# Reshaping a minibinder against a Paenibacillus DUF6979 protein

A helical phenylalanine sat at the heart of the site on this target, a DUF6979 family protein from Paenibacillus, with hydrophobic neighbours around it and charged residues at the rim. The structures and outcomes described here were all computed, and none was verified by experiment.

Target sequence: MKVKLRRKKGCPKNTFLGLFEEGLLKGIPSGNYTNSIKNKGYGLKAVKILFESNTEKDIKQRTLWKEVIGDQKIKYNSQMDVVLALWDEGMIRRSS

Starting minibinder, 88 residues: MEELLRKLKNEELFKELKEYFGEPVEEPSDPEEKKRILRAYKRAGKAAGDAEVGENGVLIFVDEDSGFIAIYITIENGKLKMYALRLN

The predicted pose of the binder on its target:
Amino acid sequence: MKVKLRRKKGCPKNTFLGLFEEGLLKGIPSGNYTNSIKNKGYGLKAVKILFESNTEKDIKQRTLWKEVIGDQKIKYNSQMDVVLALWDEGMIRRSS
Amino acid sequence: MEELLRKLKNEELFKELKEYFGEPVEEPSDPEEKKRILRAYKRAGKAAGDAEVGENGVLIFVDEDSGFIAIYITIENGKLKMYALRLN
């Protein structure tokens, strides 16, 4: 039985689950939460960029998205909003 | 925390989350860190589009196209609790 309290959003949801899956969120075990390679990948690349930048506490979601997708033409659908919400508050840790 | 899951009429989900993922991590002692954690997950859940925000927690449901997962994040009685359950 499912509670009808949720709305479907594939792209940002799978980015979120990808961070859980790789153990990148403090206090949350890694696991197998999504089968979306693309949206998980966007999240992982964003985290890598954020750790490598050293200086940015105030990077904007569109700037980060451009760095993640490069020259690809992929419609933005809040994937970086998820990452930055967690990053800005210090919830993301290095993988290991 | 249990209150939110009961309001969703899914106490079995809460028990399964705890059994599958173990005990929650310990809450930071800094009250501002608590606020930051709740703010972060509230924003992330809202961006993901499948979140219900309670008084002290966020319940995120993920649709079944990737395996249904319920994620519950809360800070109650001095503890940060995070549960995720894959349903198949």

The binder laid its third helix and a sheet against that phenylalanine, target F16, and its surroundings. Each trial altered the parent sequence, meaning the best design so far, and was compared with it. Swapped residues are always the binder's.

## Trial 1: L8M, A47S, F68N

A47, in helix 3, rested on target D81 and V82; F68 grazed target R6, and L8 had no steady contact. The variant showed poorer predicted binding and was dropped. With no reliable pose, the cause was uncertain, though serine may have suited target V82 poorly.

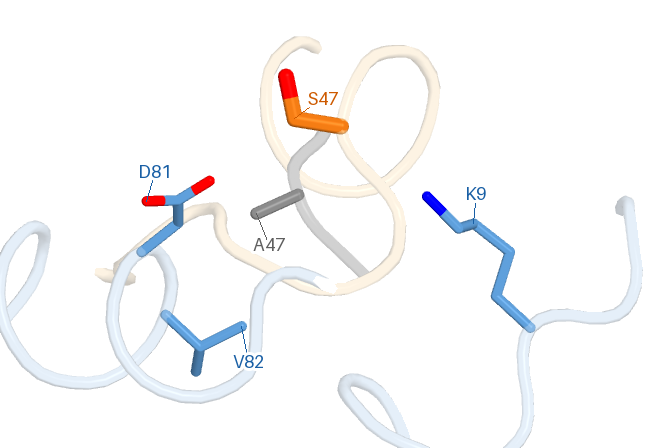
A47S overlaid on the parent's pose near target D81 and V82, with the old side chain gray, the new one orange and target residues blue. These views use one predicted model apiece and draw its polar contacts as dashes; the text follows the consensus of the predictions, so the two can differ.

## Trial 2: V25R, R39G, A40Q, M82Q

In helix 3, R39 paired with target E89, and A40 lay against target L86 and E89. In the sheet, V25 touched target G27, and M82 met target F20 and I28. Introducing these swaps lowered predicted binding, so the parent stayed. No dependable placement emerged; three nonpolar contacts had turned polar, and glycine could have loosened the helix.

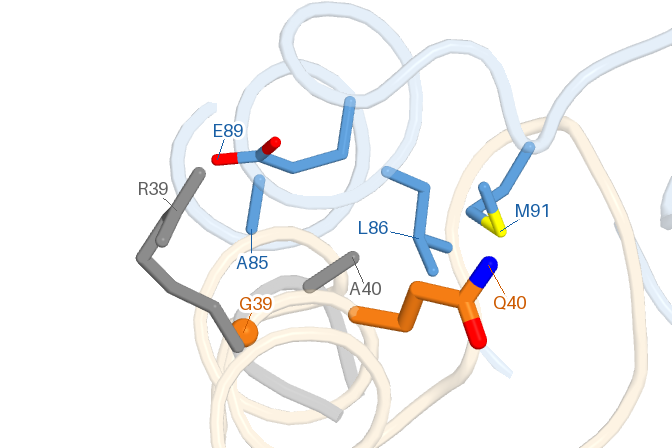
A40Q and R39G overlaid on the parent's pose beside target L86 and E89.

## Trial 3: K9H, A48P, E52Q

Only A48, in helix 3, had a steady partner, target K13. Within the binder, these changes decreased modelled affinity and were discarded. The pose was uncertain, but proline, which lacks a backbone NH, may have distorted the helix.

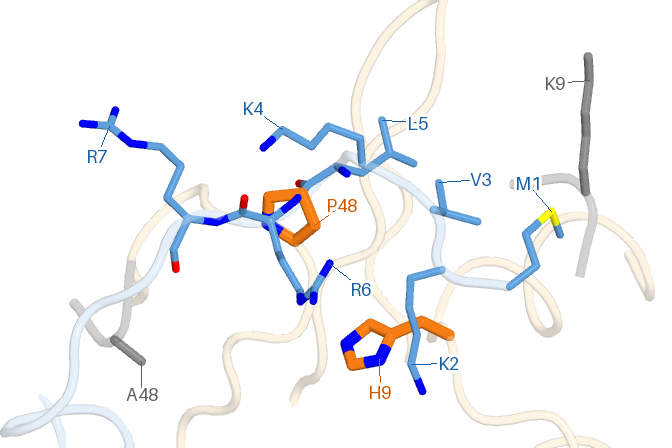
A48P and K9H overlaid on the parent's pose, with target M1 through R7.

## Trial 4: Y41F, R86K

Y41 reached from helix 3 to target F16, F20, L25, L86 and M91, while R86, in strand 5, brushed target N32. The pair made the binder bind worse in the prediction and was rejected. Tyrosine's hydroxyl may have mattered, but there was no trustworthy pose to show how.

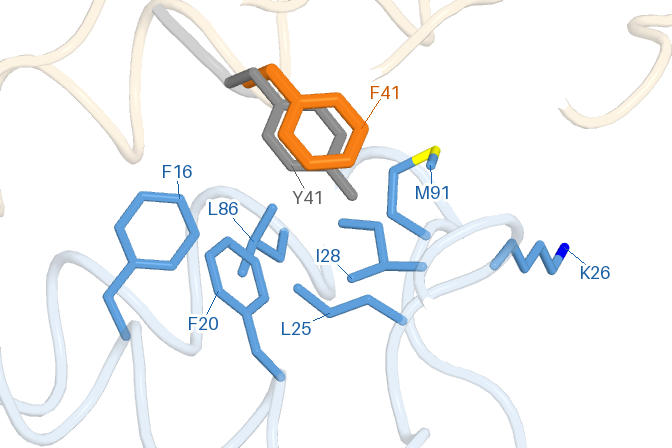
Y41F among target F16, F20, L25, L86 and M91.

## Trial 5: F21L, I60Y, F61V

Loop residue F21 leaned on target P29 and Y33; in strand 3, I60 met target F16 and F61 met target V3. This variant showed weaker computed binding and was set aside. It found no convincing pose, perhaps because tyrosine crowded target F16 or the smaller replacements left gaps.

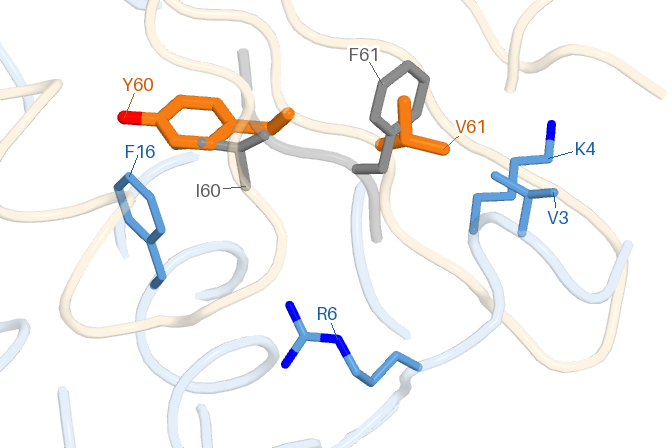
F61V and I60Y near target V3 and F16.

## Trial 6: R36Y, R43V

Both arginines sat in helix 3: R36 grazed target E89, while R43 formed a salt bridge with it and touched target A85. Introducing the swaps reduced predicted binding, and neither was kept. No reliable complex resulted, but removing two positive charges near a glutamate was a plausible cost.

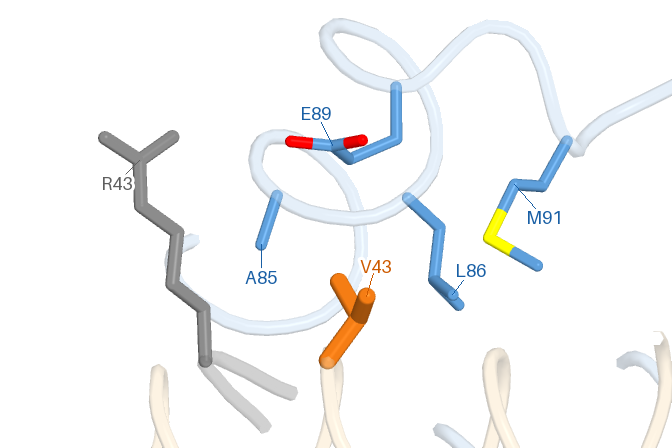
R43V beside target A85 and E89.

## Trial 7: I37L, A40P, Y41Q

Along helix 3, I37 touched target M91, A40 met target L86 and E89, and Y41 covered the hydrophobic patch. The changes decreased expected affinity, leaving the parent in place. The pose was unresolved; a proline within the helix and the loss of an aromatic ring were both likely liabilities.

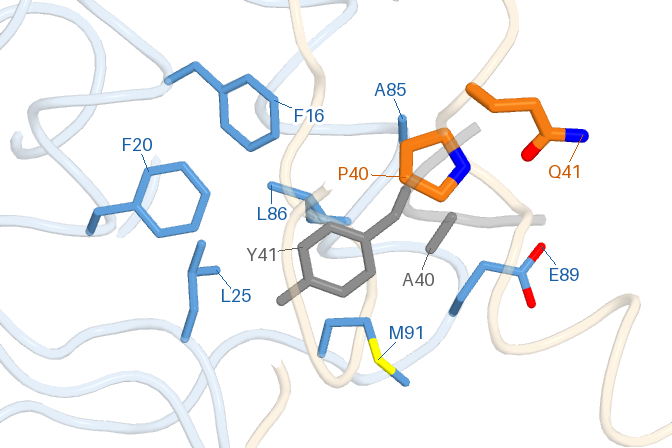
Y41Q and A40P overlaid on the parent's pose near target F16, L86 and E89.

## Trial 8: R39N, Y41W, A44I, A47W

Again in helix 3, R39 paired with target E89, Y41 and A44 shared target F16 and L86, and A47 faced target D81 and V82. The swaps made predicted binding worse and were abandoned. No pose was credible, possibly because three enlarged side chains overfilled one helical face.

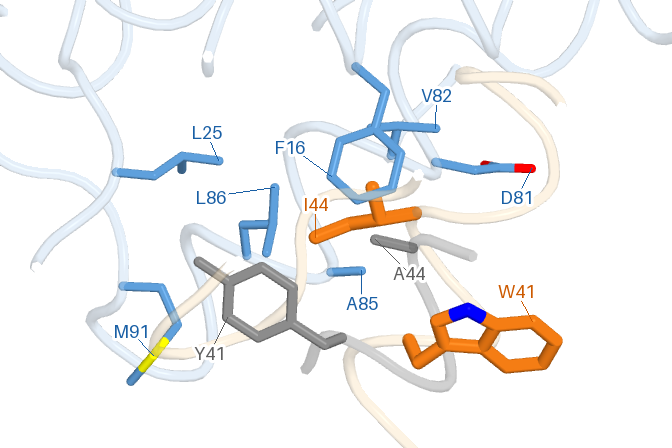
Y41W and A44I overlaid on the parent's pose against target F16 and L86.

## Trial 9: A47I, V62L, R86K

A47 lay on target D81 and V82, V62 in strand 3 touched target K13 and L17, and R86 skimmed target N32. The variant showed far better predicted binding and became the parent sequence.

I47 and L62 kept the same partners, while K86 had no steady contact. The pose shifted, bringing A48 onto target F16 but breaking R43's salt bridge and A84's contact with target Y33. Moderately larger aliphatic groups probably filled the interface better, though no swap was isolated.

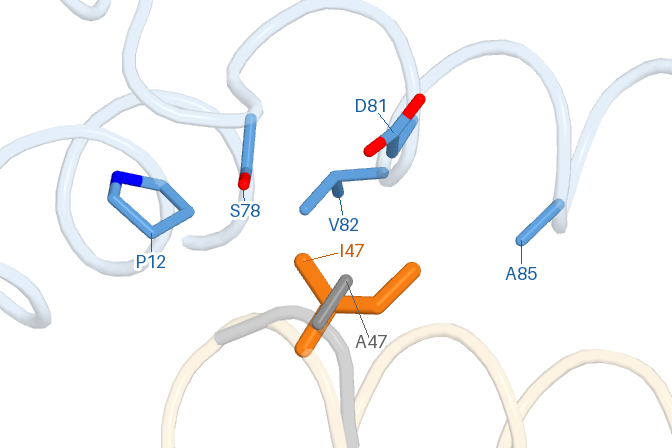
A47I beside target P12, D81 and V82.

## Trial 10: V25T, M82I, A84V

V25, in strand 1, touched target G27. In strand 5, M82 lay against target F20, I28 and Y33, and A84 had no steady partner. Introducing these swaps raised predicted binding, and all were carried forward.

T25 hydrogen-bonded to the backbone of target G27, I82 settled on target G27 and I28, and V84 brushed target P29. In the shifted pose, I47 gained target P12, while Y41 left target F20 and L25. Threonine may have helped by adding a hydroxyl while keeping valine's shape.

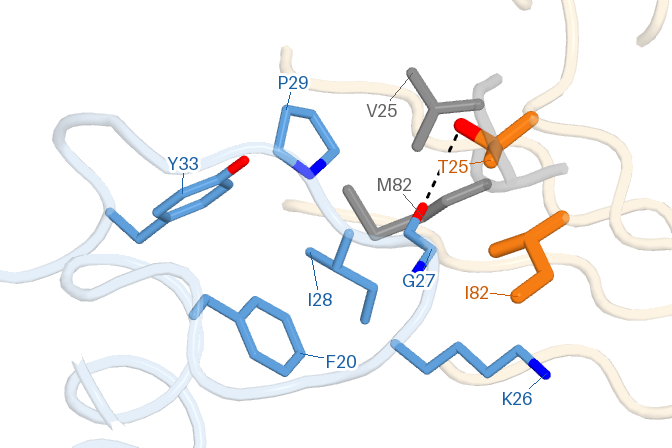
M82I and V25T along target G27, I28 and P29.

## Trial 11: R39I, I71V

R39 both lay against target E89 and paired with its charge; I71, in strand 4, touched target F20. The changes increased modelled affinity and were kept. I39 retained the contact without the salt bridge, and V71 still reached target F20. That ion pair was evidently dispensable, but the contacts did not explain the gain.

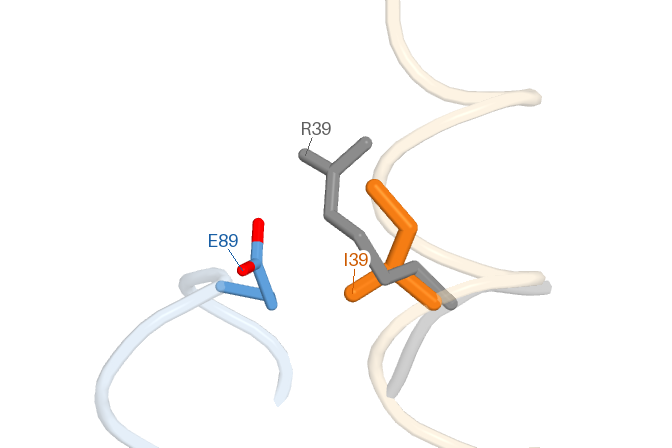
R39I next to target E89.

## Trial 12: M1S, K46E, E52Y, E64Q

Only loop residue E64 had a steady contact, a salt bridge with target K13. The set made the binder bind better in the model and became the parent.

Q64 hydrogen-bonded to the backbone of target Y33, and the backbone of E46, in helix 3, bonded to target K9. S1 and Y52 made no steady contact, and D63 lost its salt bridge with target R6. The new hydrogen bonds may have outweighed the lost ion pairs.

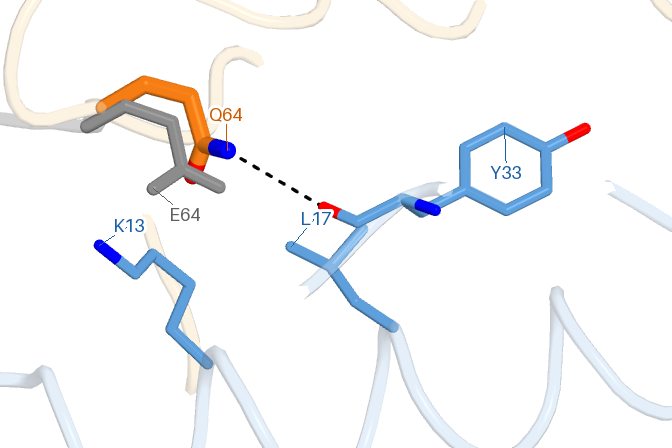
E64Q with target K13, L17 and Y33.

## Trial 13: E27D, E46K, Q64L, L80Q

E27, in strand 1, touched target K26, hydrogen-bonded to the backbone of target G27 and paired with target R93. L80, in strand 5, also met target K26; E46 and Q64 bonded to target K9 and Y33. The variant showed essentially unchanged predicted binding, so the parent stayed.

D27 only grazed the target and Q80 lost contact, but K46 kept the backbone bond and L64's backbone found target R7. Elsewhere, V84 gained target I28, while I60, I82 and K86 each lost a contact. These peripheral interactions seemed exchangeable.

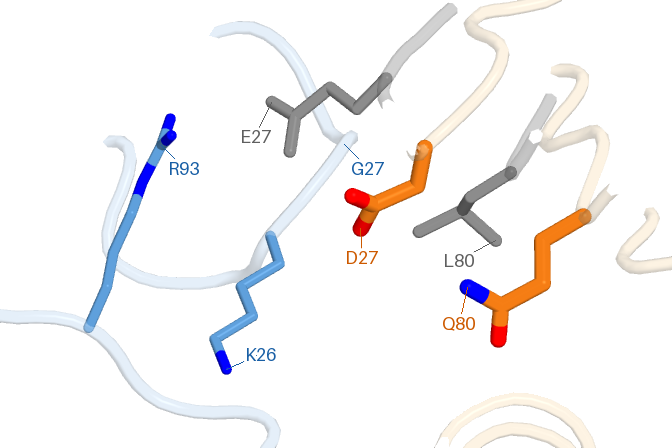
E27D and L80Q near target K26, G27 and R93.

## Trial 14: L62V, K86R

L62 now spanned target K13, F16, L17 and F20; K86 hydrogen-bonded to the backbone of target N32 and lay on target Y33. Introducing these two reversions sharply lowered predicted binding, and both were discarded.

V62 reached only target L17, which I69 no longer touched. R86 kept the hydrogen bond but left target Y33. Leucine's extra reach was the likelier explanation, since lysine at 86 had appeared in both a loss and a gain, though the swaps were not separated.

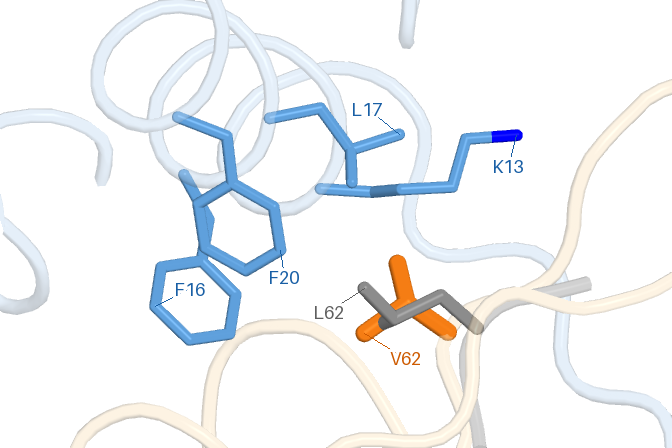
L62V facing target K13, F16, L17 and F20.

## Trial 15: G45A, I69T, K79I

I69, in strand 4, lay against target L17 and Y33; G45 in helix 3 and K79 in strand 5 had no steady contacts. The changes greatly decreased computed affinity and were rejected.

T69 only grazed target Y33, A45 brushed target R6 and F16, and I79 stayed clear. The binder shifted, gaining backbone bonds at positions 48 to 50 but losing its hydrogen bonds to target G27 and salt bridge to target R93. Threonine probably suited target L17 poorly, or the added methyl at 45 displaced the helix.

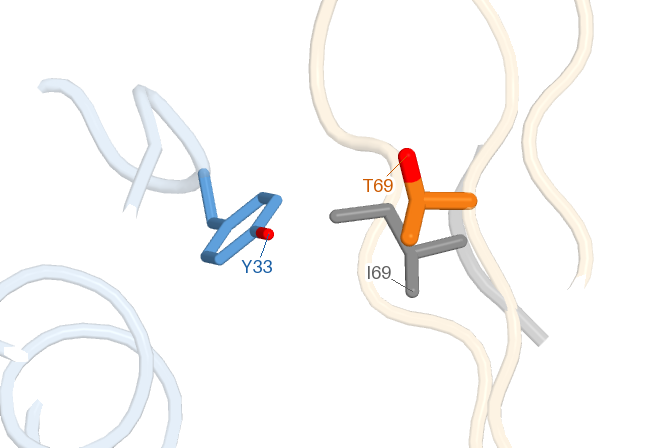
I69T near target Y33, with the old binder overlaid on the new pose.

## Trial 16: E26F, G45A, I69T

E26, in strand 1, and G45 lacked steady partners, while I69 bridged target L17 and Y33. The swaps made predicted binding far worse and were not kept.

F26 lay on target K26 and G27, A45 again brushed target R6 and F16, and T69 held only target Y33. The shifted pose added some contacts but cost E27 and E46 their polar bonds. Two large losses pointed to G45A, I69T or both.

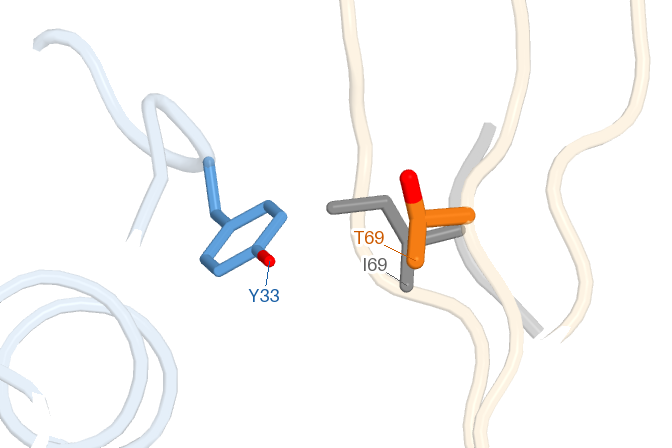
I69T beside target Y33, with the old binder superposed on the new pose.

## What the target favored

The best design came from trial 12 and accumulated the swaps of trials 9 through 12. It had a confidently modelled interface and far better predicted binding than the start.

Final sequence: SEELLRKLKNEELFKELKEYFGEPTEEPSDPEEKKRILIAYKRAGEIAGDAYVGENGVLIFLDQDSGFIAVYITIENGKLKIYVLKLN

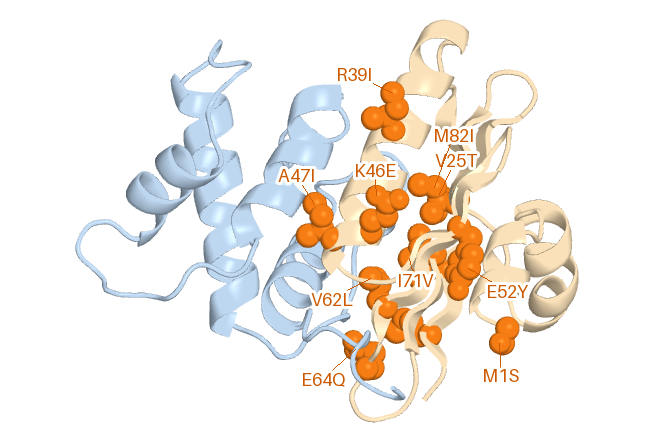
The final complex, with the target pale blue, the binder pale orange and side chains that differ from the start as orange spheres.

The predictions favored a closely fitted hydrophobic centre. On the binder's helix, that meant tyrosine at 41 and small alanines at 40, 44 and 48 around target F16 and L86, with isoleucine at 47 against target P12 and V82. On its sheet, they favored aliphatic groups: L62 across target F16, L17 and F20, I69 between target L17 and Y33, and I82 on target I28.

At the rim, hydrogen bonds to the target backbone, from binder T25, Q64 and K86, accompanied the better designs, while several salt bridges proved expendable. The predictions disfavored prolines or several bulky additions in helix 3, polar replacements in the centre, shortening L62, and combining G45A with I69T. Because every trial mixed swaps, these position-by-position preferences remain inferences.